# Substitutions in a minibinder against a phage gp6-like connector protein

The target was a phage gp6-like head-tail connector protein from Bacillota.

Target sequence: MVVTIDEVCTYLGIDYMDSMIEDNIQRIIKTADYILKGAIGENYPTDDPRAKELTLIIVNDLYENRYAESNTLTGNTRRLVDDMSLQLRLELRRNKNG

Starting binder sequence: SEEREILRRAIAQQPGVASALDFARVRRREARRGGARARRRYEVARALFRPSLRSMIEQAREEGSPRALRLARVIERYLRQ

In silico complex, binder last:
């Protein structure tokens, strides 16, 4: 995975951990991965530092709305994710030999 | 100044950089009010746009034209802040 639970907890400011919180975070990290695969590509560059940072931004948005019935991003987060994902997708196509 | 305009135009051509800078500006304002969470969010936003700006420097240096090299210097100066 692009991020660890410890990194997510540090980013979100979560000091307490139990199995329910851990399960929620794992599900949200998996959802963020699916979002990036859809936006950038199935083999998106998980070693690019921007992939980690996008994951954290997505995870924050999904975690803040974790009790909502949908796994959709808020408008501001969606715009950032869409714009940076497009940039990464275009960079991957330009670097097809690298 | 002319350098700010050069930078502004280059960023406008990079939608991910533009969006990340807008996101970072808001997070920086929140961070000035204090709070470790706001600072961490600002640092994440910085980590989005700074590698993209470095990539722009690399591309400009590869092109090598006088205009491209000037852009690279403008971006480098910005990143030192």
């Amino acid at each position: 995975m692009v991020v660890t639970i410890d990194e997510v907890c540090t980013y979100l400011g979560i000091d307490y951990m139990d199995s329910m919180i851990e399960d929620n975070i794992q599900r949200i990290i998996k959802t963020a991965d699916y979002i990036l695969k859809g936006a950038i590509g199935e083999n998106y560059p998980t070693d690019d530092p921007r992939a980690k940072e996008l994951t954290l931004i997505i995870v924050n948005d999904l975690y803040e709305n974790r009790y909502a019935e949908s796994n959709t991003l808020t408008g501001n987060t969606r715009r950032l994710v869409d714009d940076m994902s497009l940039q990464l997708r275009l960079e991957l196509r330009r670097n097809k030999n690298g | 100044s002319e350098e700010r305009e050069i930078l502004r135009r280059a960023i406008a051509q990079q939608p991910g950089v533009a969006s990340a800078l807008d996101f970072a500006r808001v997070r920086r304002r929140e961070a000035r009010r204090g709070g470790a969470r706001a600072r961490r969010r600002y640092e994440v936003a910085r980590a989005l746009f700074r590698p993209s700006l470095r990539s722009m420097i690399e591309q400009a240096r590869e092109e090598g034209s006088p205009r491209a090299l000037r852009l690279a210097r403008v971006i480098e100066r910005y990143l030192r802040q």

All structures and effects on binding described here were computed, and none was measured.

## Q14S/F23L

Q14S/F23L was expected to hurt binding badly compared with the starting design. The binder's Q14, in a loop, had hydrogen-bonded to target Q87, while F23 in helix 2 had rested against target I57 and L80. The variant had no reliable pose. Shortening either side chain could have cost those contacts, but the two effects could not be separated.

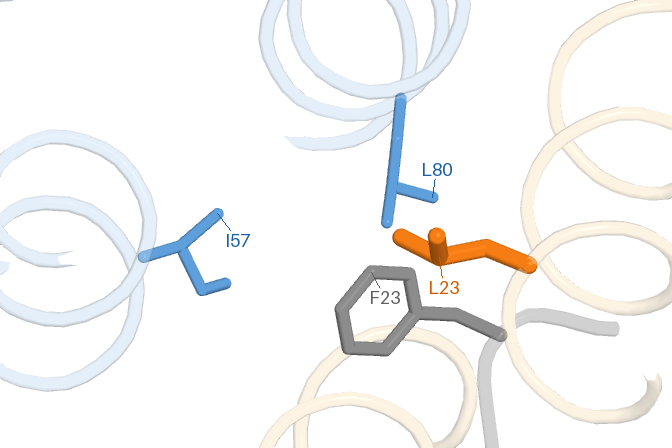
F23L beside target I57 and L80, with the old side chain gray, the new one orange and target residues blue. Throughout, dashed lines are the polar contacts of just the one model drawn; some don't hold up in repeat predictions, and the text doesn't count them.

## G16R/R41I

This pair was also expected to hurt greatly. The binder's G16 in helix 2 had made a backbone hydrogen bond to target Q87, and R41 in helix 3 had lain against target Y11. No dependable complex emerged. Arginine may have crowded the close backbone approach, or isoleucine may have fitted the tyrosine poorly.

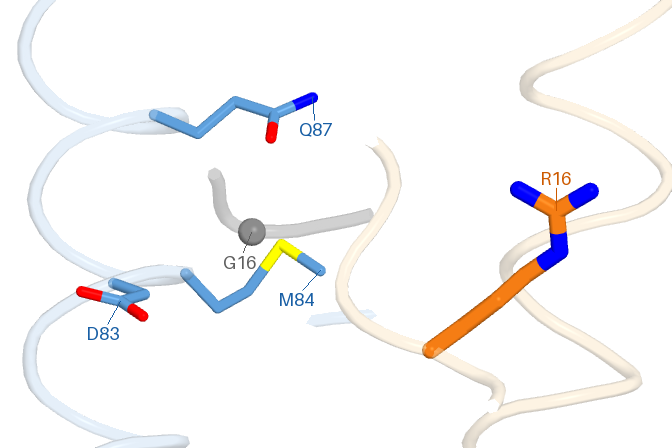
G16R laid onto the earlier pose, near target D83, M84 and Q87.

## R37S

On its own, R37S was expected to do serious harm. This helix 3 arginine had formed a hydrogen bond with target N60 and a salt bridge with target E64. Serine is short and uncharged, which probably explains why the binder's placement became uncertain.

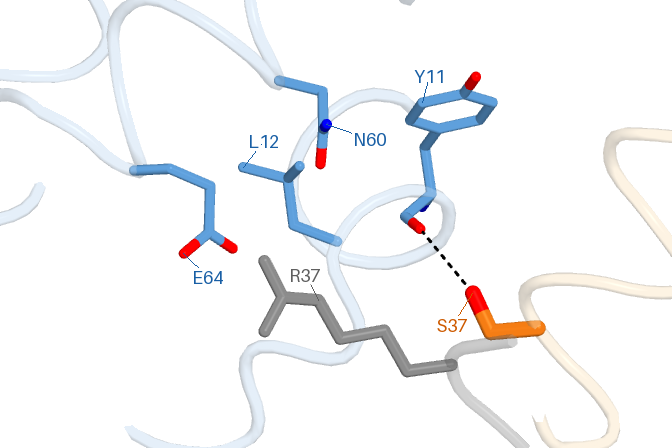
R37S with target Y11, L12, N60 and E64.

## R40M

A large loss of binding was expected from R40M. The binder's R40, in helix 3, had packed against target T10 and Y11 and hydrogen-bonded to the T10 backbone. Methionine keeps a long, flexible chain but cannot donate that bond. The lack of a convincing pose suggested that the arginine's polar tip mattered.

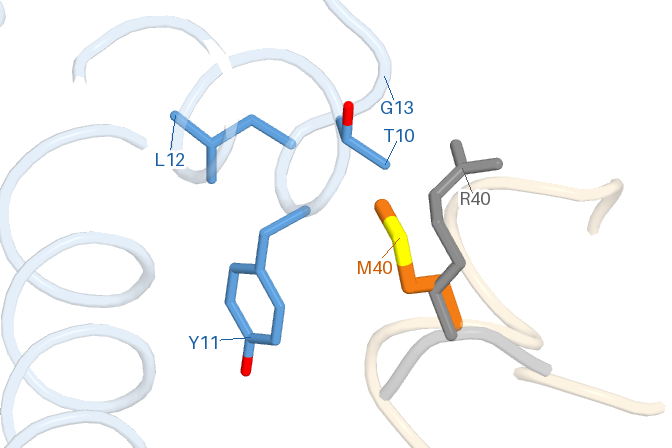
R40M with target T10, Y11, L12 and G13.

## Q14N/V26Q

Q14N/V26Q was expected to help. The binder's shorter N14 gave up the hydrogen bond to target Q87 and only grazed that residue. In helix 2, V26 had made no consistent target contact, whereas the longer, polar Q26 just reached target N76. These faint contacts did not explain the gain, and neither substitution could be credited alone. Both were carried forward in what became the best design so far.

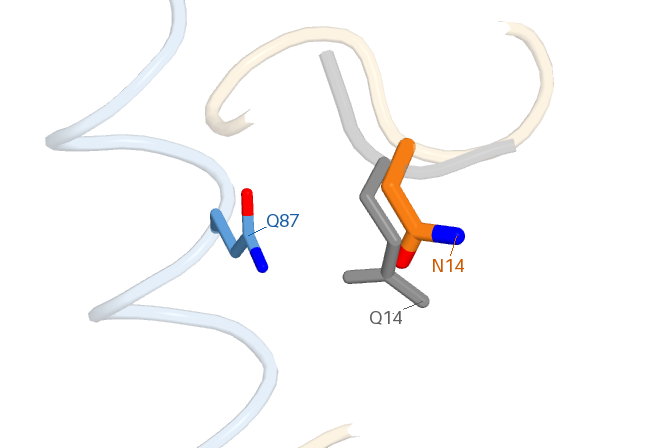
Q14N beside target Q87.

## R37F

R37F was expected to hurt severely relative to the new best design. There, the binder's R37 had bonded to the backbone of target L12 as well as to target N60 and E64. Phenylalanine gave no trustworthy pose. Its failure alongside serine suggested that bulk could not replace charge and hydrogen bond donors.

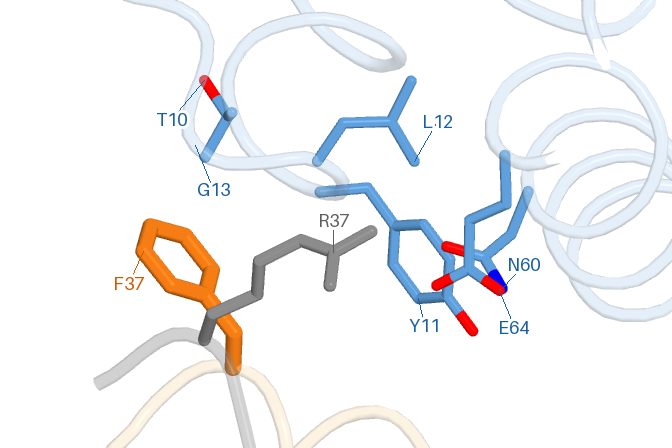
R37F with target T10, Y11, L12, G13, N60 and E64.

## Q59E

Although it barely changed side-chain shape, Q59E was expected to hurt greatly. The binder's Q59, in helix 3, had leaned on target R94. Glutamate might seem a good partner for that arginine, yet the binding mode became uncertain. Repulsion from nearby target E91 was one possible reason.

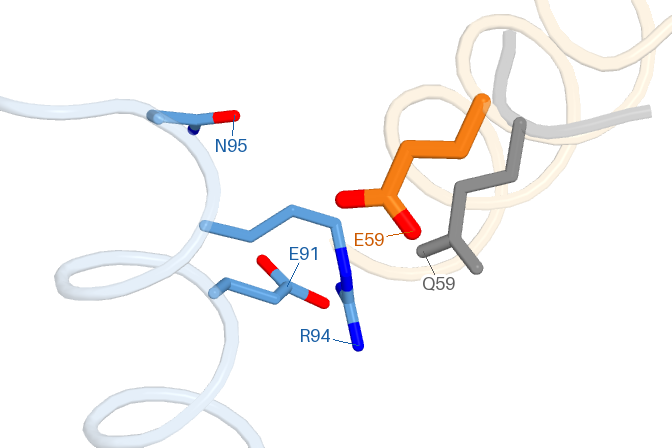
Q59E laid onto the earlier pose, near target E91, R94 and N95.

## P15Y/S55N

The expected effect of P15Y/S55N was strongly harmful. The binder's P15 in helix 2 had sat against target D83, and S55 in helix 3 had hydrogen-bonded to target E91. Both replacements were larger and may have fitted poorly, but with no credible complex, neither could be singled out.

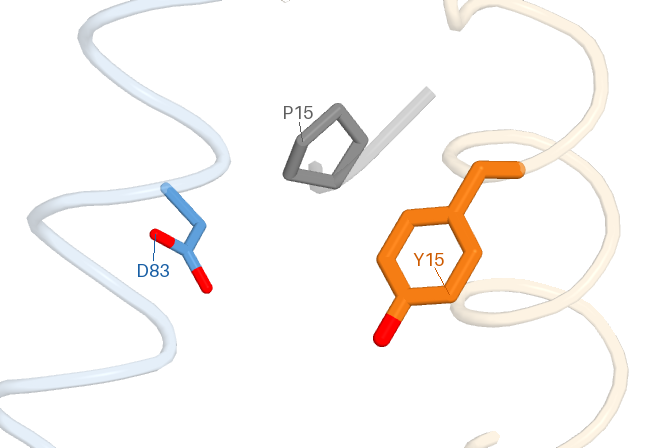
P15Y laid onto the earlier pose, beside target D83.

## S55D

S55D alone was expected to hurt substantially, and it left the pose unresolved. The binder's serine hydroxyl could donate a hydrogen bond to target E91. Aspartate normally cannot, and it would probably have put two negative charges close together.

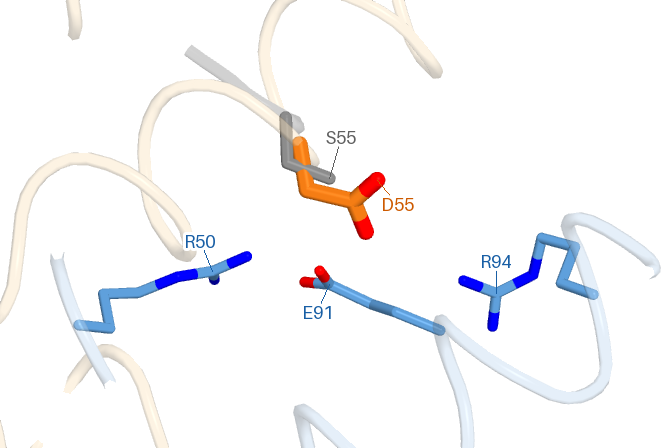
S55D laid onto the earlier pose, near target R50, E91 and R94.

## P15Y/S55Y

Pairing P15Y with S55Y was expected to cause a steep loss as well. No reliable arrangement replaced the earlier contacts of binder P15 with target D83 and binder S55 with target E91. Tyrosine retains a hydroxyl but holds it much farther from the backbone than serine does. The shared P15Y substitution could equally have accounted for both double designs.

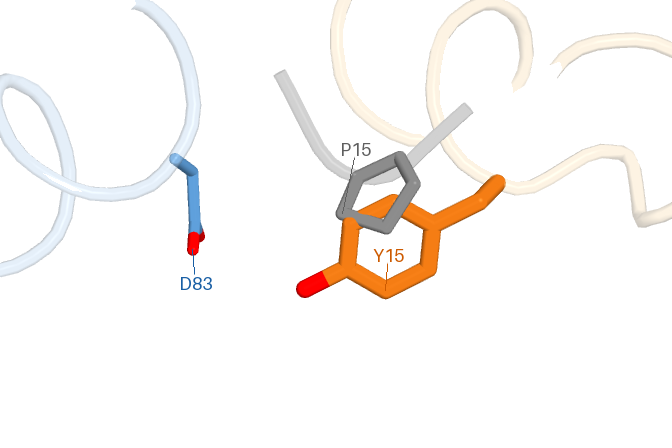
P15Y from the P15Y/S55Y design, laid onto the earlier pose beside target D83.

## A20L

A20L was expected to hurt markedly. In helix 2, the binder's A20 had only brushed target L80 and M84, whereas leucine packed against L80. Elsewhere, however, binder R37 lost its hydrogen bond to target N60, binder R40 its packing with target T10, and binder L48 its packing with target L54. The extra bulk may have shifted the binder, trading one local contact for losses along helix 3.

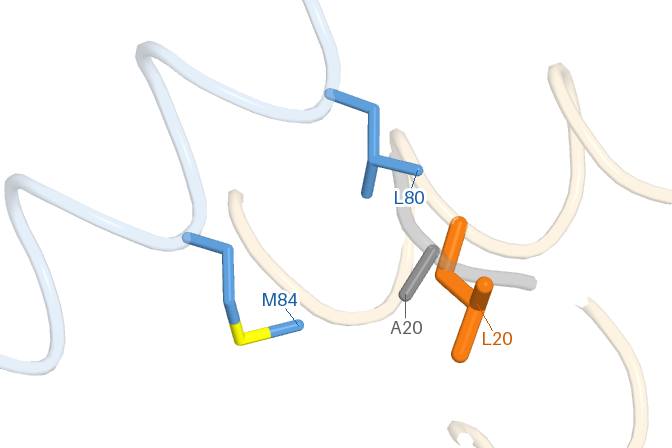
A20L with target L80 and M84.

## F23W/R37H

Binding was expected to suffer heavily with F23W/R37H, which gave no dependable pose. Tryptophan enlarged the binder ring that had met target I57 and L80. Histidine, shorter than arginine and usually neutral, was poorly suited to maintaining the bonds to target L12, N60 and E64. Earlier results made the loss of R37 a plausible cause, leaving tryptophan's own effect unknown.

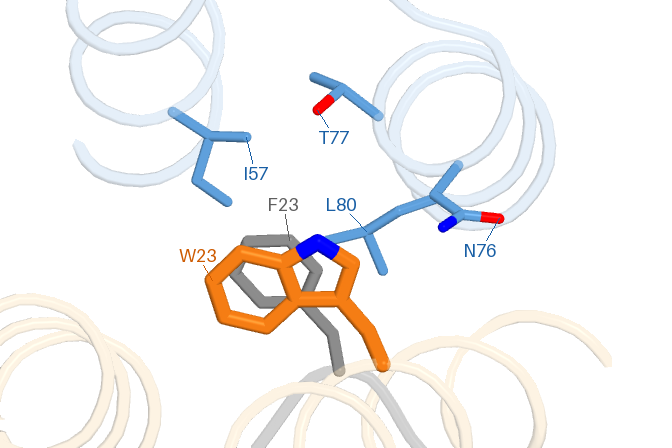
F23W with target I57, N76, T77 and L80.

## V44D

V44D was expected to be very damaging. The binder's V44, in helix 3, had nestled among target Y11, E53, L56 and I57. Aspartate would have buried a charge in this largely hydrophobic patch, next to another acid, which probably explains why no convincing complex formed in the prediction.

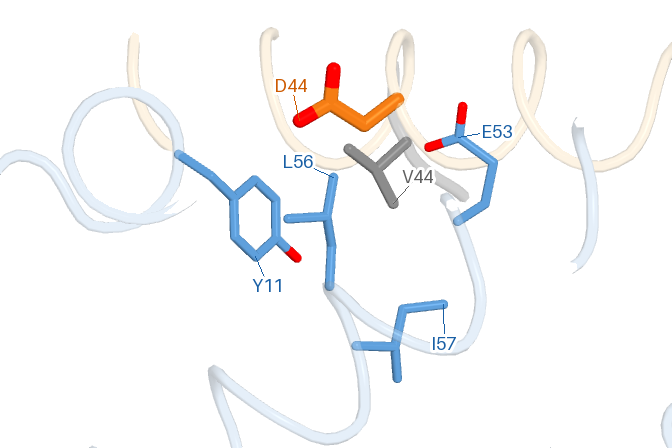
V44D laid onto the earlier pose, among target Y11, E53, L56 and I57.

## R40V

Valine at binder position 40 was expected to hurt considerably. R40 had packed with target T10 and Y11 and bonded to the T10 backbone, but R40V could not be placed reliably. Valine and methionine differ in length yet both lack a side-chain donor, strengthening the case for that hydrogen bond.

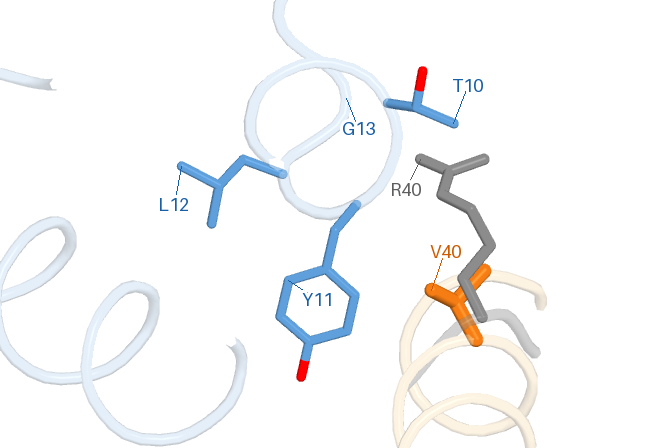
R40V laid onto the earlier pose, near target T10, Y11, L12 and G13.

## A47V

Despite adding little bulk, A47V was expected to hurt a great deal. The binder's A47, in helix 3, had fitted against target E53, and valine left the pose in doubt. Its branched side chain may have been too wide for the gap, and it also favors helices less than alanine does.

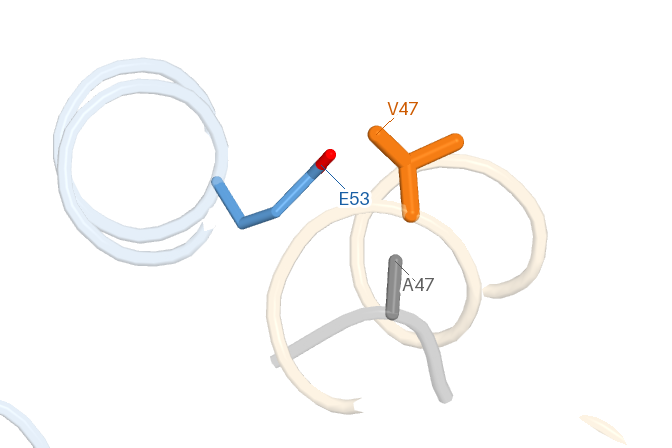
A47V laid onto the earlier pose, beside target E53.

## P15D

P15D was expected to weaken binding sharply. Where the binder's proline had packed against target D83, aspartate gave no settled pose. It may have repelled D83, or removed a rigid ring that shaped the start of helix 2. The latter would also fit both P15Y designs.

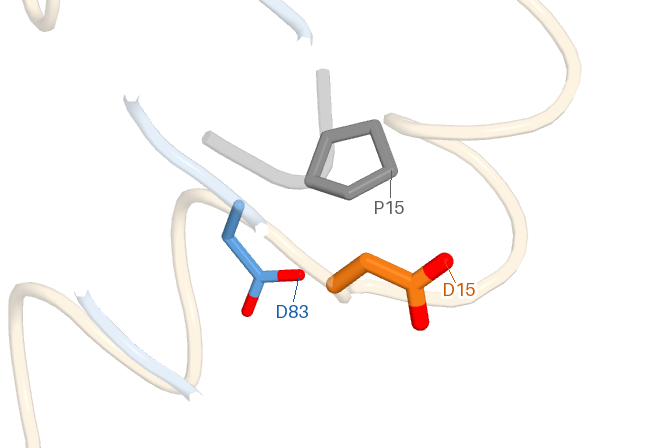
P15D beside target D83.

## P51A

P51A was expected to help greatly. The binder's P51, within helix 3, had packed against target R50, while alanine only skimmed target P49 and R50. Elsewhere, binder F23 gained packing with target N76, and binder S55 and Q59 gained hydrogen bonds to target R50 and E91, respectively. Binder R40 lost its packing with target T10, and binder S52 lost its bond to target R50.

Proline disrupts a helix's backbone hydrogen bonding, so alanine may have let helix 3 settle into a more favorable shape. The substitution was kept.

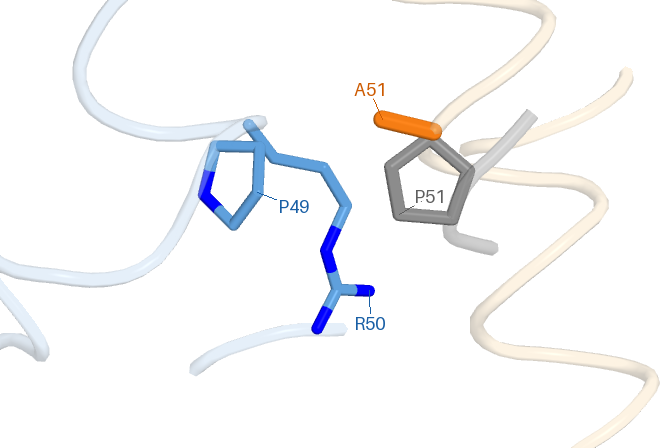
P51A with target P49 and R50.

## The final design

The best design overall carried Q14N/V26Q/P51A. It was predicted to bind far better than the starting design, with a confidently modelled interface in which binder Q26 hydrogen-bonded to target N76.

Final binder sequence: SEEREILRRAIAQNPGVASALDFARQRRREARRGGARARRRYEVARALFRASLRSMIEQAREEGSPRALRLARVIERYLRQ

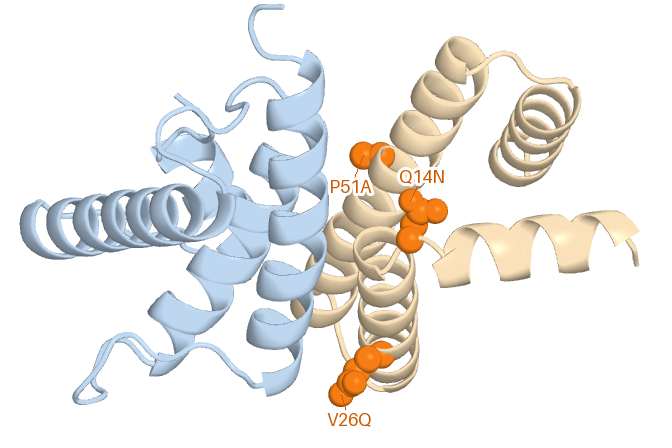
The whole final complex, with the target pale blue, the binder pale orange and side chains that differ from the start as orange spheres.

## What the predictions favor against this target

The predictions favored a hydrophobic center: binder F23 against target I57, N76 and L80, binder V44 against target Y11, E53, L56 and I57, and binder L48 against target R50, E53, L80 and M84. Of these, only V44 was changed alone, and an acid there was strongly disfavored.

Around that center, they favored arginine at binder position 37 for target E64 and at position 40 for the backbone of target T10 and Y11. Neutral donors suited binder positions 55 and 59, with serine bonding to target R50 and E91 and glutamine to E91. Binder P15 and S19 met target D83, while N14 and Q26 were supported only as a pair.

Alanine was preferred to larger side chains at binder positions 20 and 47, and to proline within helix 3 at position 51. The predictions argued against replacing R37 or R40, adding bulk in tight gaps, and placing acids at binder positions 15, 44, 55 or 59, each close to an acidic target residue.